Researcher: A glutamate sits among hydrophobic side chains on the helices of this bacterial HNH endonuclease, facing a designed nanobody.

The target is: MAAWLYDKYPYIKSYLDKPKSLEELQRNVGKLEKGYEVHHIVEQTSAERDGYSREDIDAPDNLVRIPTLKHWEITGWYMAPRKDYSGLSPREYLRGKSWDVRRKVGLDALRKFEVLKP

The starting nanobody is: QVQLVESGGGLVQAGGSLKVSCAASGRTYYLAQAAWFRQAPGKEREFVSGIIFDFLFGYADSVKGRFTISRDNTKNTVSLQMDSLKPEDTAVYYCAAGAEINLDFSQEKSYDYWGQGTQVTVSS

Co-folded model of the target and the binder:
């Protein structure tokens, strides 16, 4: 059963990308390509709510370019209760946490969804 | 744990229309994909339609052009609008959902959660 339409093919293709290095994901941020979008390593919603500046949130070392559908999956992952976080969602777990803890969670998510190399 | 509950099944005459809906409840409401499957008496359960987020969707050939899948993330519901119904559409319709994307969305193994089903009967 065919699952895609022609205008959706780039999003399916990018979803199947092999994992990349952090350097490559960050280098690609300036490249506009259908099927990809810019993603924050430290999640912007929770960080902004906890008082981190837009300057830090949008700094180049916090940005990667990833497949669009992976970005949406990771967004959902942040919202769902997880055993690894004692029944909290990752977004709930991160309330009040440091930038470094947030960054570790963000990098772990990128590895979990096979965007970032182990 | 996610629970899926179907509604909207019933009896309809051939050529008519019916809408079945699926509501997800529980702690997690952010499901990446959903689908409808159906099972007629004496037959294996078969894929009808699937949706990933509200972006990618597909249909079995037998229903293409007649059925429309849609999703309302604010109510955490997935619906199947069924038009131009035929007696061979008679089946129990099952809602299925998964927390992560699997691009083989016609496959039952791609879905973690299943509803109990709702009967749709199309009379001639």
């Amino acid at each position: 059963m065919a699952a895609w339409l022609y205008d959706k093919y780039p999003y399916i293709k990018s979803y199947l990308d092999k994992p990349k290095s952090l350097e490559e994901l960050q280098r690609n941020v300036g490249k506009l390509e259908k099927g990809y979008e810019v993603h924050h390593i430290v999640e912007q919603t929770s960080a902004e709510r906890d008082g981190y500046s837009r300057e830090d949130i949008d700094a180049p070392d916090n940005l990667v370019r990833i497949p669009t559908l992976k970005h949406w999956e990771i967004t959902g992952w942040y919202m769902a209760p997880r055993k690894d976080y004692s029944g909290l969602s990752p977004r709930e777990y991160l309330r009040g946490k440091s930038w470094d803890v947030r960054r570790k969670v963000g990098l772990d998510a990128l590895r979990k969804f096979e965007v970032l190399k182990p | 744990q996610v629970q899926l509950v179907e509604s909207g099944g019933g009896l309809v005459q051939a050529g008519g229309s019916l809408k079945v809906s699926c509501a997800a409840s529980g702690r997690t409401y952010y499901l990446a994909q959903a689908a409808w499957f159906r099972q007629a008496p004496g037959k294996e359960r078969e894929f009808v339609s699937g949706i990933i987020f509200d972006f990618l969707f597909g249909y079995a050939d037998s229903v293409k052009g007649r059925f429309t899948i849609s999703r309302d993330n604010t109510k955490n519901t997935v619906s199947l609008q069924m038009d131009s119904l035929k007696p061979e559409d008679t089946a129990v319709y099952y809602c299925a959902a998964g927390a992560e994307i699997n691009l083989d969305f016609s496959q039952e193994k791609s879905y973690d959660y299943w509803g109990q089903g709702t009967q749709v009967t199309v009379s001639s």

Modeller: That is target E73, numbering each chain sequentially rather than by an antibody scheme. Every structure and effect here is computed, not measured. All mutations are in the nanobody, and each design is compared with the best so far, the reference.

Researcher: Is F53→W an improvement or a regression?

Modeller: A large predicted regression. In CDR2, F53 rests against target W72 and E73, and with tryptophan no reliable pose emerges. The larger ring may not fit.

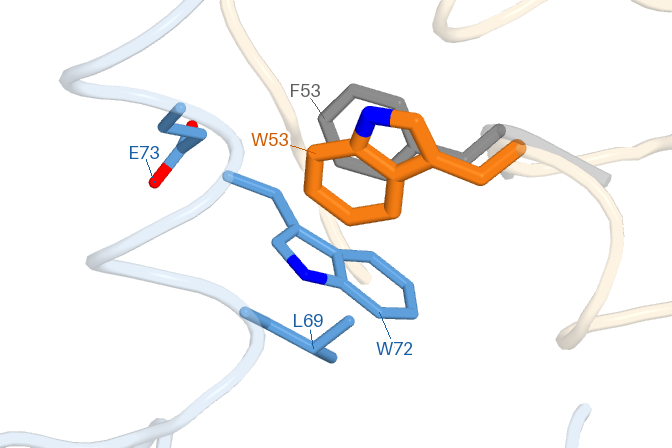
F53→W is overlaid on the earlier pose, old side chain gray and new orange, with target L69, W72 and E73 in blue. Dashes in these pictures mark polar contacts in a single prediction; a bond that most other predictions lack is treated as absent in the text.

Researcher: If I introduce R27→P and F105→Y, does binding go down?

Modeller: Yes, predicted binding drops sharply. R27 in CDR1 lies against target P81 and hydrogen-bonds to the backbone of G87, while F105 in CDR3 meets target A3. The new pose is uncertain, and either mutation could be responsible.

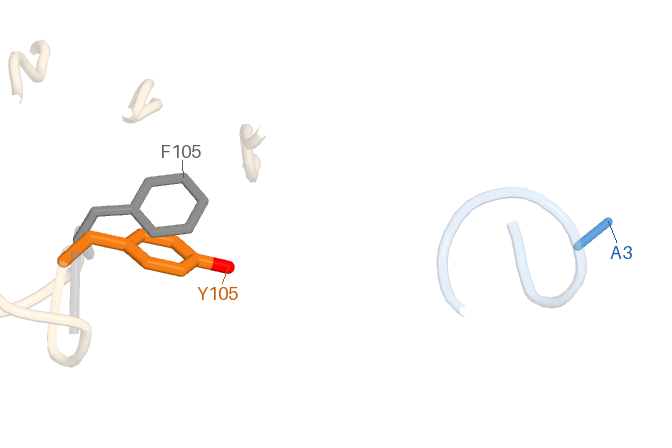
F105→Y is shown beside target A3.

Researcher: With Y30→E and I101→M, is binding tightened or loosened?

Modeller: Greatly loosened, by the look of the prediction. Y30 touches target G76. I101 nestles against target Y15, L69 and E73, and its backbone hydrogen-bonds to that glutamate. Added charge or altered shape could disturb these contacts, but no dependable pose shows how.

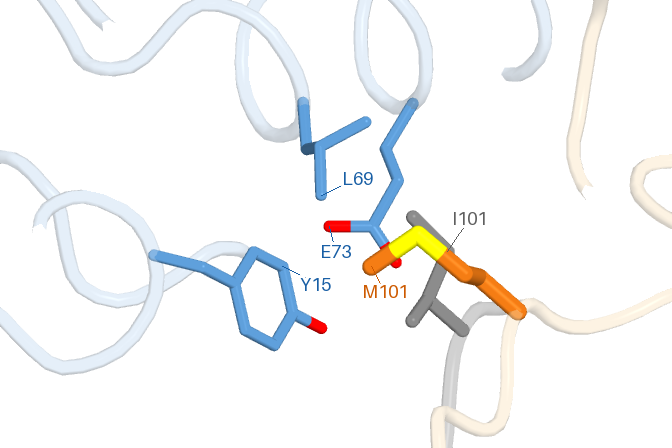
I101→M is shown with target Y15, L69 and E73.

Researcher: Is a design with R27→V and L103→S likely to gain or lose affinity?

Modeller: It is expected to lose a great deal, and its placement is unclear. Valine lacks arginine's hydrogen-bonding side chain, and serine offers little to replace leucine against target Y15 and L16. Either loss might matter.

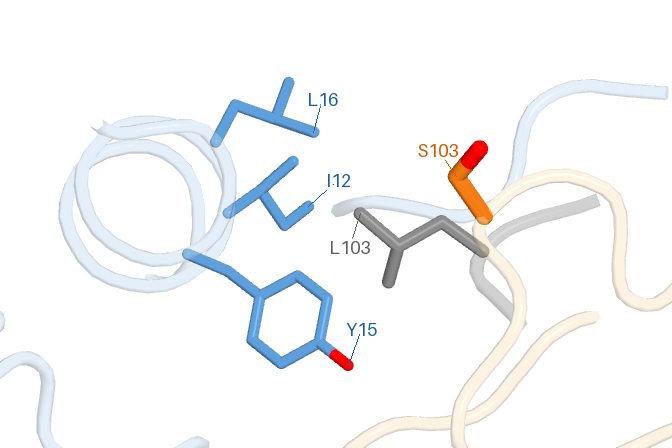
L103→S is overlaid on the earlier pose beside target I12, Y15 and L16.

Researcher: How would F53→L with F105→Y change the interaction?

Modeller: It would weaken it severely, according to the prediction, leaving no settled pose. Leucine removes the flat ring beside target W72, and tyrosine adds a hydroxyl near target A3. Their effects cannot be separated.

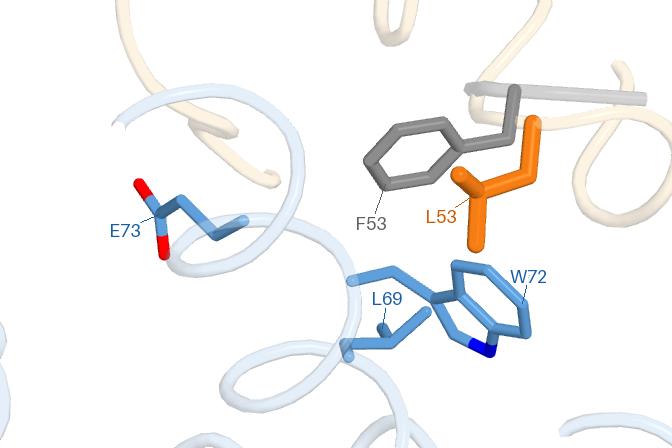
F53→L is shown with target L69, W72 and E73.

Researcher: What is the expected effect of L103→R?

Modeller: It is expected to diminish binding greatly. The new contacts are unknown, but a charged group probably suits target Y15 and L16 poorly, since burying it would cost its interactions with water.

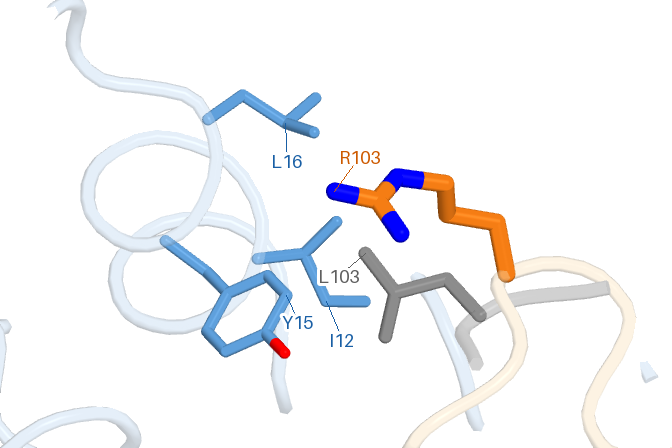
L103→R is shown with target I12, Y15 and L16.

Researcher: Is I101→K an improvement or a regression?

Modeller: A large regression in modelled binding. Lysine could in principle pair with target E73, but no convincing pose appears. Isoleucine's hydrophobic fit against target Y15 and L69 seems to matter more.

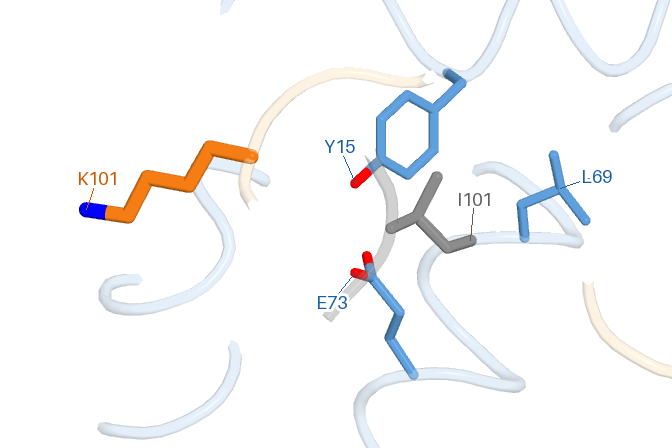
I101→K is overlaid on the earlier pose beside target Y15, L69 and E73.

Researcher: If I introduce F53→I, does binding go down?

Modeller: Yes, it is predicted to fall steeply, with the pose unresolved. Isoleucine is hydrophobic too, so, given the tryptophan result, the surface at target W72 and E73 apparently prefers phenylalanine's size and flatness.

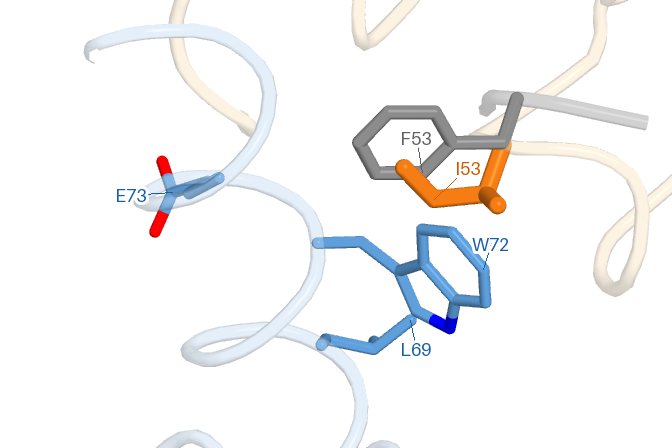
F53→I is shown with target L69, W72 and E73.

Researcher: Do R27→I and F55→R tighten or loosen binding?

Modeller: They loosen it in the prediction, and the arrangement is uncertain. F55 lies against target K8, Y11 and W72, where arginine might be repelled by the lysine. Losing R27's hydrogen bond could also explain it.

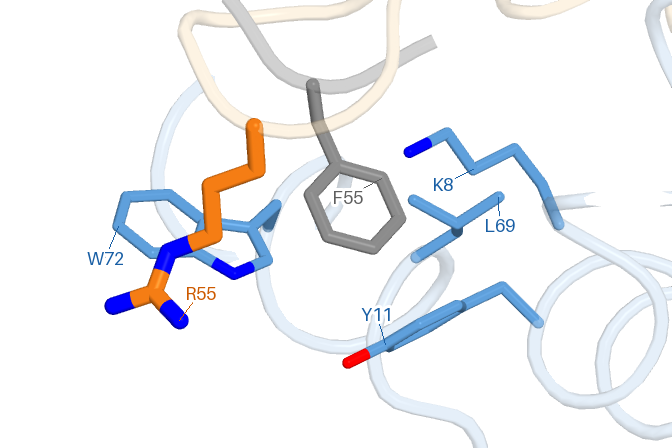
F55→R is shown with target K8, Y11, L69 and W72.

Researcher: Is L103→P likely to gain or lose affinity?

Modeller: A heavy loss is predicted, so the starting design remains the reference. Proline may bend CDR3 and fall short of target Y15 and L16, though there is no trustworthy pose to confirm that.

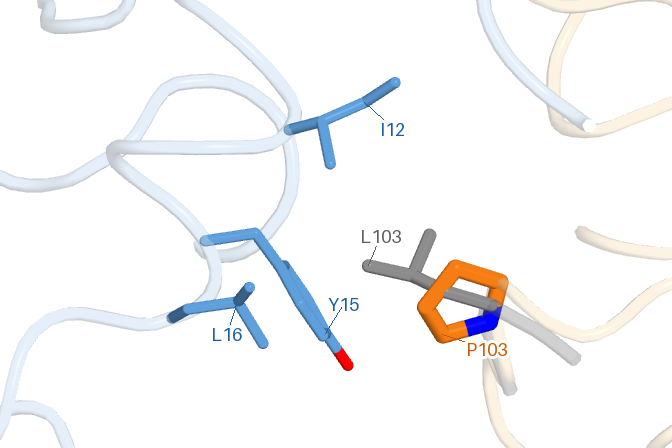
L103→P is overlaid on the earlier pose beside target I12, Y15 and L16.

Researcher: How would Y29→A with E100→R change the interaction?

Modeller: They are predicted to strengthen it, and this becomes the reference. R100 keeps the old contact with target F113 and adds a salt bridge to E73. Position 29 makes no steady contact before or after. Reversing the charge near a target glutamate is the plausible cause, though it is not isolated.

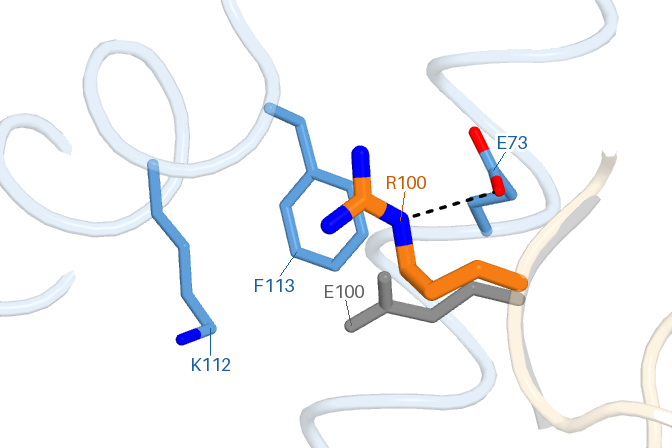
E100→R is shown with target E73, K112 and F113.

Researcher: What should I expect from F53→I with F57→Y?

Modeller: Much diminished predicted binding. In this reference F53 meets target L69, W72 and E73, while isoleucine keeps only W72. Binder F55 trades target W72 for L69, and binder L56 gains target I12. Either ring at 57 only grazes the target. F53→I is the likelier cause, having fared badly alone.

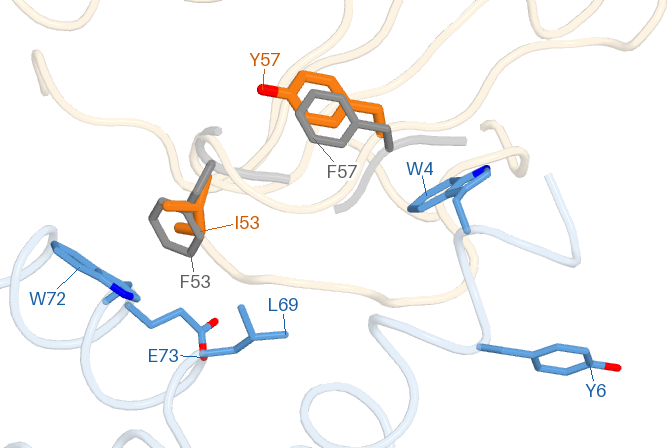
F53→I and F57→Y are shown with target W4, Y6, L69, W72 and E73.

Researcher: Is S106→T an improvement or a regression?

Modeller: Neither; it is predicted to perform on par, and the reference stays. Serine only brushes target M1, and threonine has no steady contact. A salt bridge appears between binder R27 and target E92 without evident benefit.

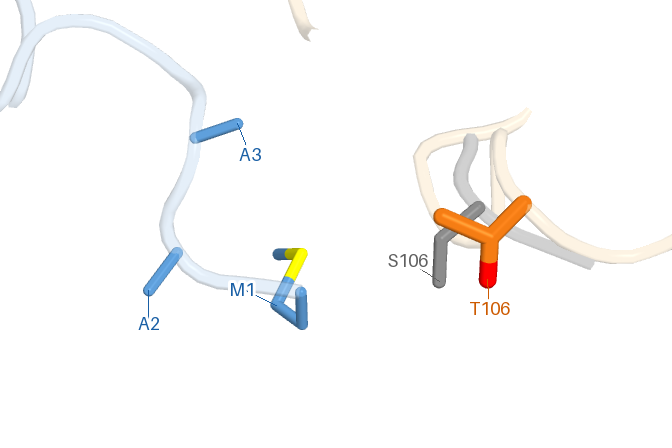
S106→T is shown with target M1, A2 and A3.

Researcher: If I introduce L103→F, does binding go down?

Modeller: No, predicted binding goes up, making this the reference. Leucine touches target Y15 and L16, whereas phenylalanine reaches I12, Y15 and L69 as the pose shifts. Binder F55 gains target L69 and a backbone hydrogen bond with K8, and binder R27 pairs with target E92. The ring probably fills this hydrophobic patch better than leucine, serine, arginine or proline can.

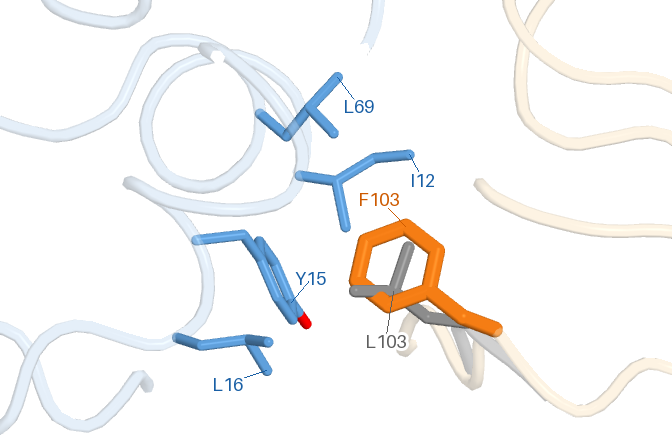
L103→F is shown with target I12, Y15, L16 and L69.

Researcher: With Y30→G and L56→I, is binding tightened or loosened?

Modeller: Tightened, by the look of the prediction, and both join the reference. Y30 rests on target G76 and M79; glycine merely skims G76 and A80, and binder A29 takes over the M79 contact. Position 56 moves from target W4 to I12, while binder F55 loses target L69. Either rearrangement could supply the gain.

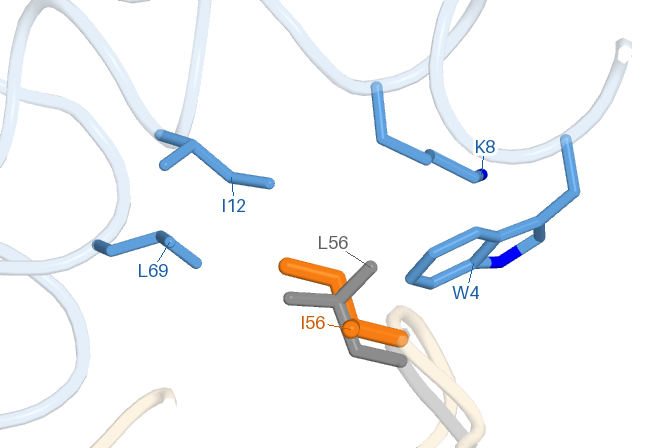
L56→I is shown with target W4, K8, I12 and L69.

Researcher: Are F57→V and I101→T likely to gain or lose affinity?

Modeller: They are expected to lose it. Position 57 stays marginal beside target W4. T101 keeps the backbone hydrogen bond to target E73 and adds another, and binder R100 gains one to target Y15. But threonine retains only the packing on Y15, giving up that on L69 and E73. The extra hydrogen bonds apparently do not compensate.

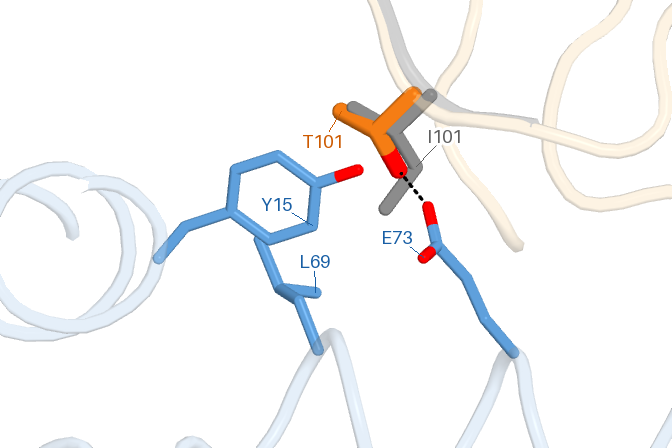
I101→T is shown with target Y15, L69 and E73.

Researcher: How would F57→K with R100→T change the interaction?

Modeller: They would weaken it, as modelled. Position 57 loses only a glancing touch on target W4. Threonine removes a positive charge near target K70, but also the salt bridge to E73 and the contact with F113, which probably count for more.

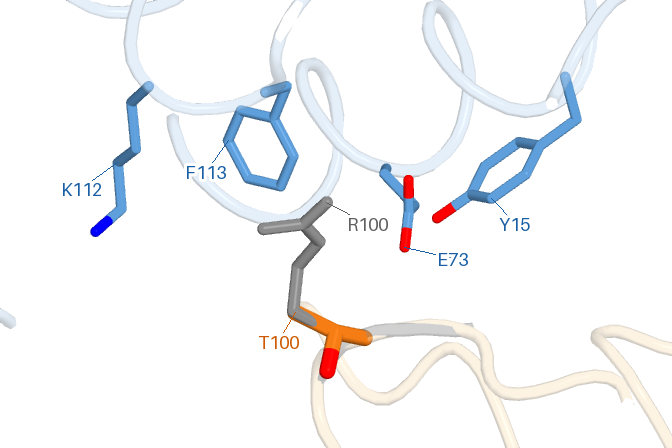
R100→T is shown with target Y15, E73, K112 and F113.

Researcher: What is the expected effect of G30→H with F57→W?

Modeller: They are expected to diminish binding greatly. H30 settles against target G76, and W57 against target W4 and K8, with a backbone hydrogen bond to W4. However, binder A29 loses target M79 and binder I56 loses target I12. The bulkier residues may displace their neighbours from more useful contacts.

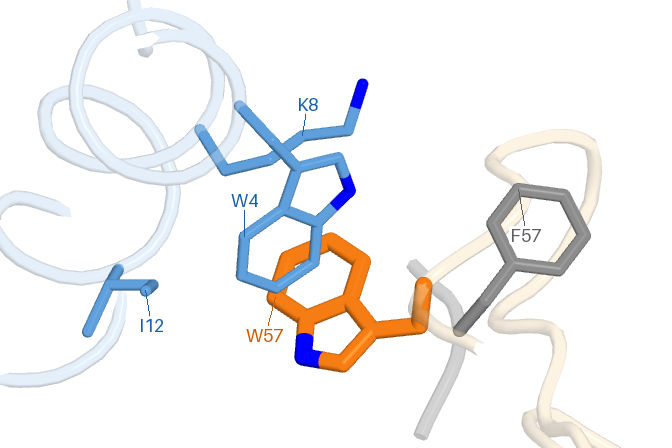
F57→W is shown with target W4, K8 and I12.

Researcher: Which design is best overall?

Modeller: The one carrying Y29→A, Y30→G, L56→I, E100→R and L103→F. It is predicted to bind far better than the start, with a confidently modelled interface.

Its sequence is: QVQLVESGGGLVQAGGSLKVSCAASGRTAGLAQAAWFRQAPGKEREFVSGIIFDFIFGYADSVKGRFTISRDNTKNTVSLQMDSLKPEDTAVYYCAAGARINFDFSQEKSYDYWGQGTQVTVSS

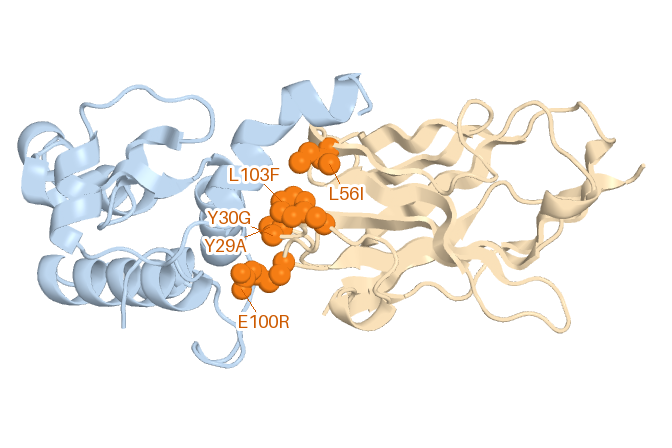
The whole final complex shows the target in pale blue, the nanobody in pale orange and the mutated side chains as orange spheres.

Researcher: So what does this target want from a binder?

Modeller: The predictions favor well-fitted hydrophobic side chains around a salt bridge. In CDR3, that means isoleucine at 101 and phenylalanine at 103 covering target I12, Y15 and L69, with arginine at 100 pairing with target E73. In CDR2, they favor phenylalanines at 53 and 55 against target W72, and isoleucine at 56 against target I12. In CDR1, they favor arginine at 27 reaching target G87 and E92, and small residues at 29 and 30. Only the preferences at 53, 101 and 103 rest on single mutations, so the others are less certain.

They disfavor resizing the ring at 53, putting charged or polar residues at 101 or 103, and adding bulk at 30 and 57 together. Extra hydrogen bonds and contacts seem a poor trade when they cost existing hydrophobic packing.